The target is an AsnC family transcriptional regulator from Burkholderiaceae, or possibly one domain of it. The site spans the edge and face of a β-sheet, one side of a neighbouring helix and an acidic loop that follows the edge strand.

Target sequence: MSLPSLQLALQLDRADVFGSLEWVLANARRTGLSLQTMQFDASRANAVRLVCEAPMVELLQLFVRRVAHGVDLEIVDAEFSEDVDTLDDAAQEAAALAA

The binder is a nanobody (VHH) of 121 residues, with the starting sequence: EVQLVESGGGLVQPGGSLRLSCAASGFSIDRIAMSWVRQAPGKGLEWIGRIIPVLPPKYNPSLKSLVTISRDNSKNTLYLQMNSLRAEDTATYYCATRKSFSESFGGMDYWGQGTTVTVSS

Residues are numbered sequentially along each chain, without an antibody numbering scheme. All structures and effects described here are computational predictions, and none has been confirmed by experiment. In the starting model, the binder's CDR1 lies along the target from Glu79 to Val84, CDR2 sits between the helix and the edge strand, and CDR3 covers the sheet around Gln7, Arg49 and Asp77. Each candidate makes one swap in the best design so far and is compared with it.

In silico, F101L in CDR3 should leave affinity for the target about unchanged. The binder's Phe101 lies across target Gln7, Leu8, Ala9, Arg49 and Asp77 to Glu79. Leucine no longer reaches Leu8 or Ala9, but its backbone hydrogen-bonds to Arg49 and Glu79, and other binder residues gain contacts with target Gln7 and Thr86. These gains may offset the smaller side chain. The starting design is retained.

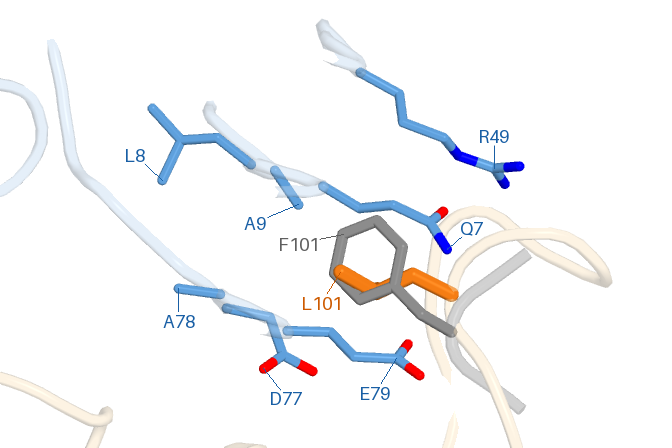
F101L is shown with target Gln7, Leu8, Ala9, Arg49 and Glu79, with the old side chain in gray, the new one in orange and target residues in blue. Dashes in these pictures mark polar contacts in a single prediction; a bond that most other predictions lack is treated as absent in the text.

Following P53D in CDR2, the binder is predicted to bind much more weakly. Its Pro53 rests against target Phe80, whereas the aspartate variant cannot be placed reliably on the target. A carboxylate is probably a poor partner for that aromatic ring, and losing proline may also loosen the loop. Proline stays.

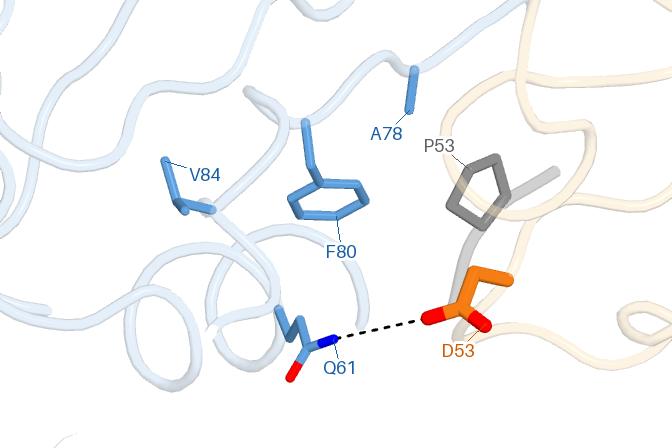
P53D is shown with target Gln61, Ala78, Phe80 and Val84.

Comparing V54K with the best design so far, the predicted advantage in binding lies heavily with the existing design. Val54 of CDR2 nestles among target Gln61, Val64, Arg65, Phe80 and Val84. No dependable arrangement emerges with lysine, which would presumably bring a long, charged chain into a partly hydrophobic recess beside Arg65. The swap is dropped.

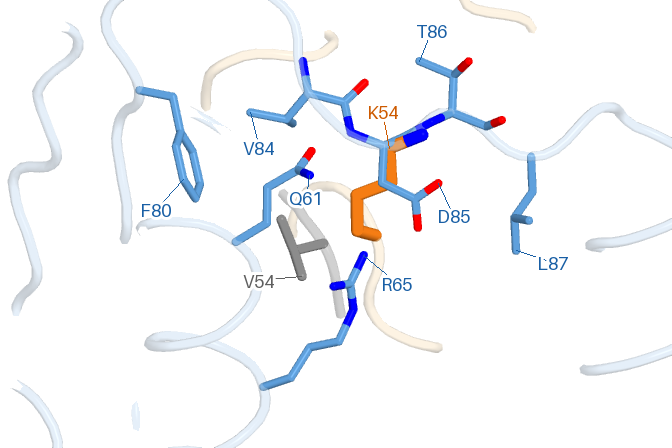
V54K, laid onto the earlier design's pose, is shown with target Gln61, Arg65, Phe80 and Val84.

The CDR1 swap I32D is computed to give looser binding than the best design so far. The binder's Ile32 leans on target Glu79. Aspartate keeps that contact but sets one negative charge beside another, and the repulsion plausibly outweighs a salt bridge gained between binder Arg50 and target Glu74. Isoleucine is kept.

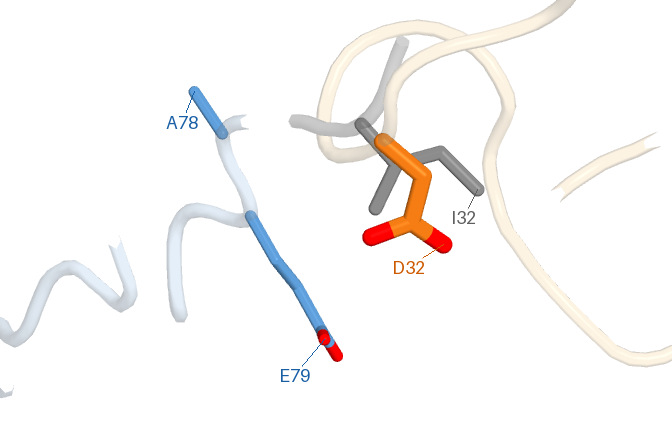
I32D is shown beside target Ala78 and Glu79.

In silico, R31K in CDR1 should lower affinity. The binder's Arg31 pairs its backbone with that of target Phe80, hydrogen-bonds to the Ser81 backbone, lies along Ser81 to Asp83 and forms a salt bridge with Asp83. Lysine preserves the pairing and the salt bridge but gives up Ser81, and binder Ser28 loses its hydrogen bond to Asp83. Charge alone thus seems insufficient to replace arginine, with its broader hydrogen-bonding group, and Arg31 remains.

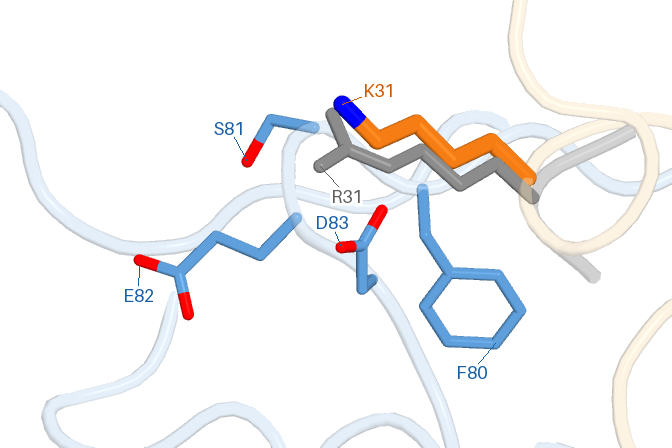
R31K is shown along target Phe80, Ser81, Glu82 and Asp83.

Following I52P in CDR2, the binder is expected to bind far more weakly. Its Ile52 covers the target's edge strand from Ile75 to Ala78, and with proline the model finds no convincing complex. Proline offers less nonpolar reach and restricts the backbone, which may distort a loop that already has a proline at the next position. The candidate is set aside.

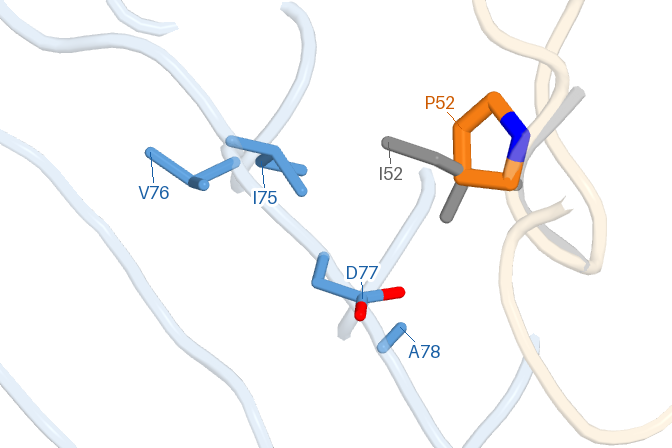
I52P is shown against target Ile75, Val76, Asp77 and Ala78.

Comparing F105P in CDR3 with the best design so far, the predicted advantage in binding goes to the variant. The binder's Phe105 touches target Ala47 and Arg49, while proline sits against Ala9. Elsewhere, binder Arg98 gains packing and a salt bridge with target Glu79, and framework Asn73 hydrogen-bonds to target Thr86. Proline may help by shaping CDR3 so that Arg98 better meets the acidic strand. F105P is carried forward.

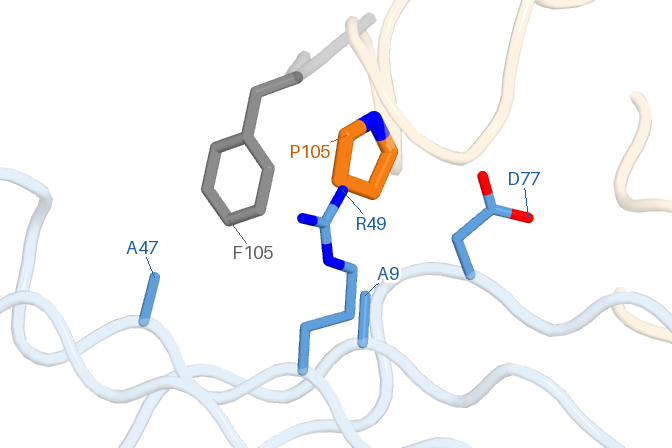
F105P is shown with target Ala9, Ala47, Arg49 and Asp77.

The swap L55T is computed to give looser binding than the best design so far, which now contains Pro105. Leu55 of CDR2 spans Val64 and Ala68 on the target's helix and Ile75 on its strand. Threonine only grazes these residues and is probably too short and polar for so hydrophobic a patch. Leucine stays.

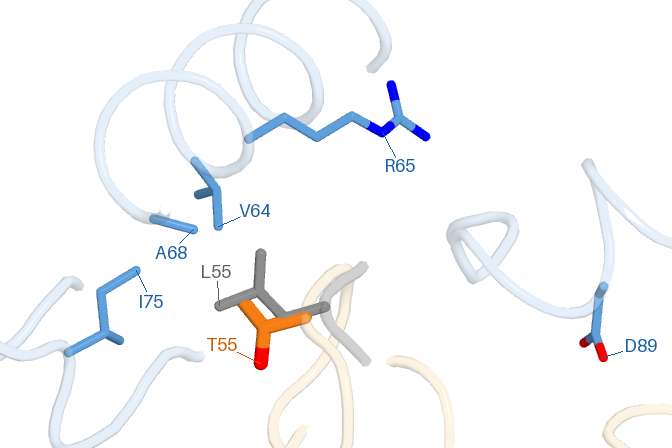
L55T is shown with target Val64, Arg65, Ala68 and Ile75.

In silico, R50Y in CDR2 should reduce affinity. In the current model, binder Arg50 forms a salt bridge with target Glu74 and lies against Val76, hydrogen-bonding to its backbone. Tyrosine makes only glancing contact with Ile75 and Val76, suggesting that a neutral ring cannot replace a flexible cation at this acidic strand edge. Arginine is retained.

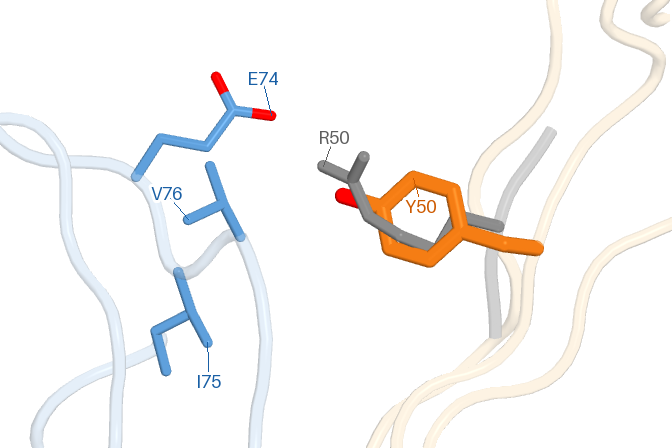
R50Y is shown beside target Glu74, Ile75 and Val76.

Following V54T, the binder is predicted to bind more weakly. Threonine resembles valine in shape, keeps the contacts with target Gln61, Val64 and Arg65, and adds a hydrogen bond to Gln61. However, it loses Phe80 and Val84, while binder Ile52 loses target Asp77. The polar bond apparently does not repay the lost hydrophobic packing, and the swap is not adopted.

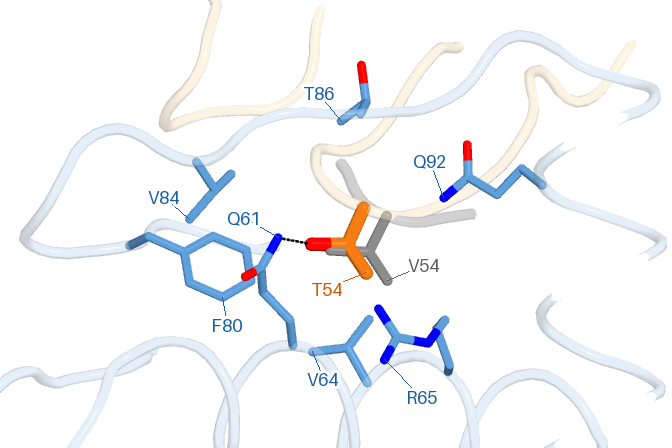
V54T is shown among target Gln61, Val64, Arg65, Phe80 and Val84.

Between A33F in CDR1 and the best design so far, modelled binding favors the existing design. The binder's Ala33 scarcely reaches target Asp77 and Ala78. Phenylalanine does meet Asp77, but binder Ile52 loses target Val76 and binder Phe101 loses target Ala78. The ring may crowd its neighbours while offering little to a carboxylate. Alanine is kept.

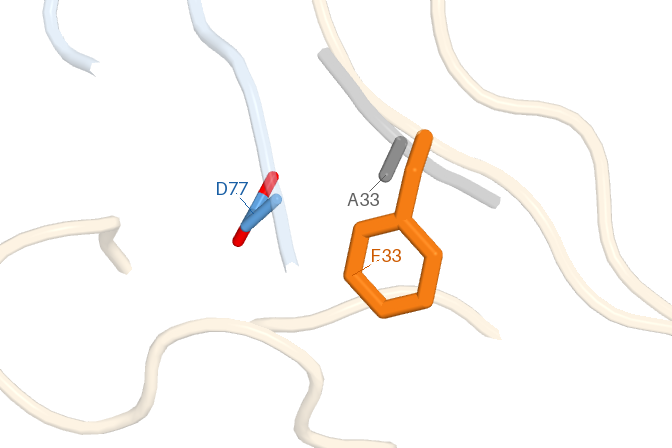
A33F is shown next to target Asp77.

The swap F101N is computed to give much looser binding than the best design so far. Here binder Phe101 covers target Gln7 to Ala9 and Asp77 to Glu79, and the asparagine variant yields no trustworthy placement. Since leucine was tolerated in the starting design, the likely problem is the loss of a sizeable nonpolar group over the sheet. Phe101 remains.

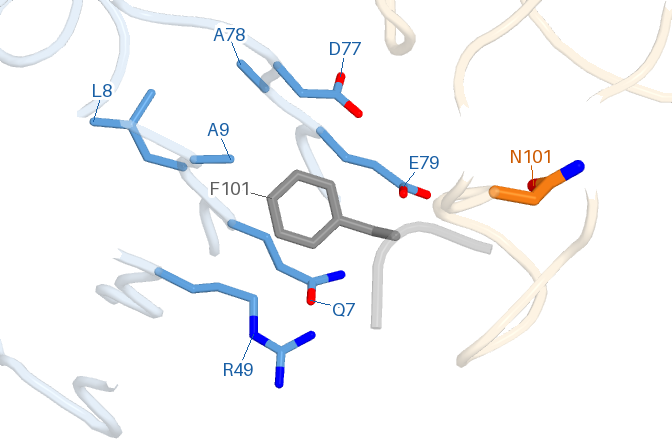
F101N, laid onto the earlier design's pose, is shown with target Gln7 to Ala9, Arg49 and Asp77 to Glu79.

In silico, I52F should lower affinity. Phenylalanine keeps isoleucine's contacts with target Ile75, Val76 and Asp77 but misses Ala78. Binder Leu55 trades target Ile75 for Arg65, binder Phe101 also loses Ala78, and framework Asn73 loses its hydrogen bond to target Thr86. Although binder Asp30 gains contact with target Val84, the larger ring seems to disturb the surrounding fit. The candidate is dropped.

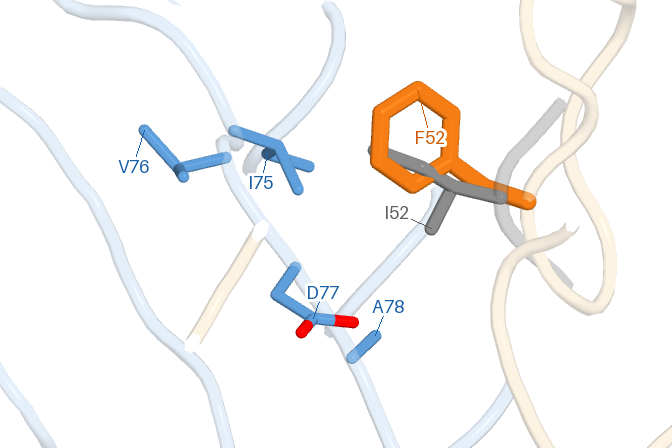
I52F is shown against the target strand from Ile75 to Ala78.

Following F101L, this time in the design carrying Pro105, the binder is expected to bind more weakly. Leucine again gives up target Leu8 and Ala9 and makes a backbone hydrogen bond to Arg49. Now, however, the binder shifts on the target, and its Arg98 loses packing against Asp77 and Glu79 along with the Glu79 salt bridge. The Glu79 contacts arrived with F105P, which may explain why a previously neutral swap has become costly. Phenylalanine is retained.

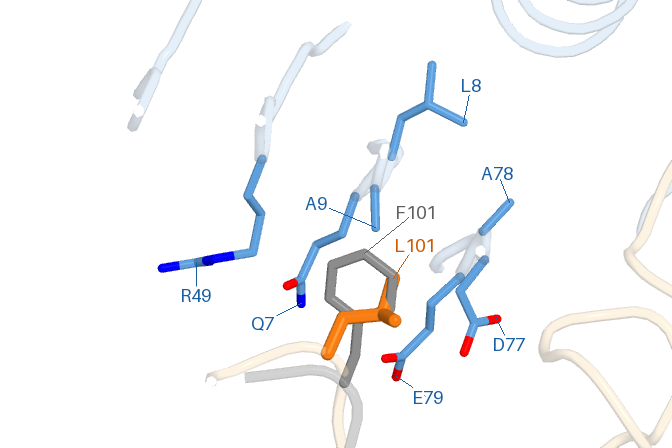
F101L is shown with target Gln7 to Ala9, Arg49 and Asp77 to Glu79.

Comparing P57H in CDR2 with the best design so far, the predicted advantage in binding stays with the existing design. The binder's Pro57 has no consistent contact with the target. Histidine lies against target Gln92, and the backbones of binder His57 and Leu55 both hydrogen-bond to that residue. These added contacts do not explain the result, though proline may help hold the loop in shape. Pro57 stays.

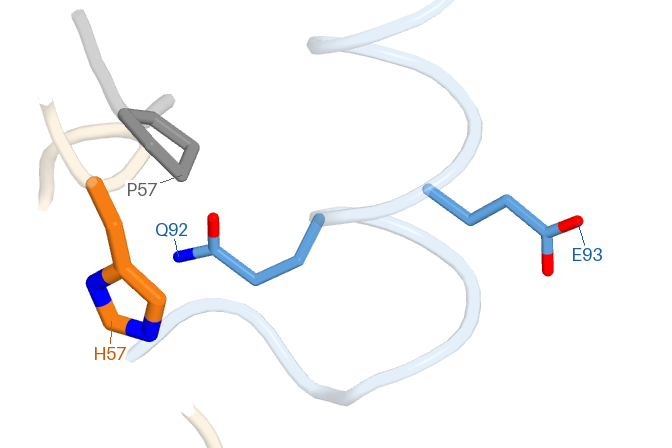
P57H is shown with target Gln92 and Glu93.

The CDR1 swap D30S is computed to give tighter binding than the best design so far. The binder's Asp30 sits against target Asp83, bringing like charges together. Serine instead hydrogen-bonds to Asp83 and to the backbone of Val84. Exchanging repulsion for hydrogen bonds probably accounts for the gain, even though binder Phe101 loses contact with target Ala78 and Glu79. D30S is carried forward alongside F105P.

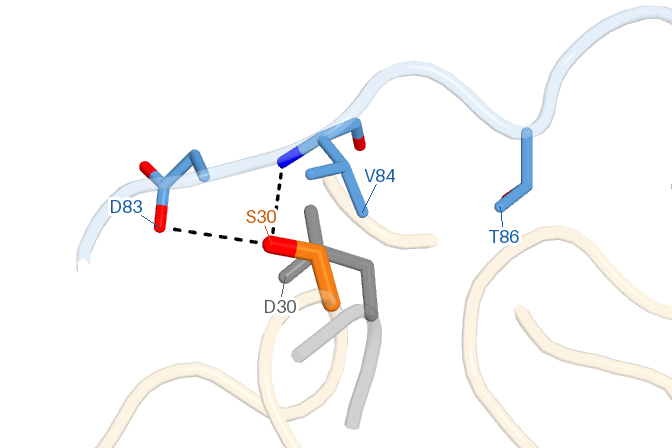
D30S is shown with target Asp83, Val84 and Thr86.

In silico, V54A should sharply lower affinity. The binder's Val54 touches target Gln61, Val64, Arg65, Phe80 and Val84, and with alanine no reliable complex is obtained. A methyl group presumably leaves this recess underfilled. Together with the lysine and threonine results, this suggests a need for both valine's size and its nonpolar character. Valine is kept.

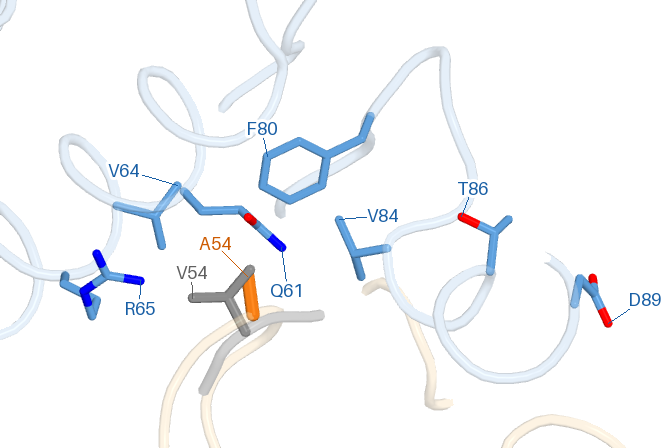
V54A is shown among target Gln61, Val64, Arg65, Phe80 and Val84.

The best design overall is D30S+F105P. It is predicted to bind far better than the starting design, and its interface is modelled with moderate confidence.

Final sequence: EVQLVESGGGLVQPGGSLRLSCAASGFSISRIAMSWVRQAPGKGLEWIGRIIPVLPPKYNPSLKSLVTISRDNSKNTLYLQMNSLRAEDTATYYCATRKSFSESPGGMDYWGQGTTVTVSS

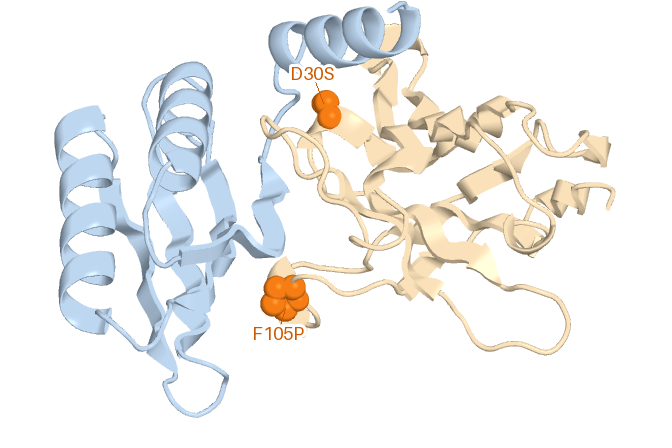
The whole final complex is shown with the target in pale blue, the binder in pale orange and the side chains changed by D30S+F105P as orange spheres.

For this target, the predictions favor a closely fitted hydrophobic CDR2, with binder Ile52 on the edge strand, Pro53 against target Phe80, Val54 in the recess beside the helix and Leu55 bridging helix and strand. Every replacement tried at these positions, whether charged, polar, smaller or larger, lowers predicted binding. In CDR3, the models prefer a large nonpolar side chain at 101, with phenylalanine ahead of leucine once Pro105 is present. They also prefer proline to phenylalanine at 105, where it accompanies salt bridges from binder Arg98 to target Asp77 and Glu79.

Around this core, the predictions favor cations and hydrogen-bond donors facing the target's acidic residues: arginine at binder positions 31 and 50, and a small, neutral serine at 30. They also favor keeping the binder's nonpolar Ile32, small Ala33 and rigid Pro57. They argue against aspartate at binder positions 30, 32 and 53, against aromatic bulk at 33, 50 and 52, and against gaining a hydrogen bond at the expense of hydrophobic packing at 54.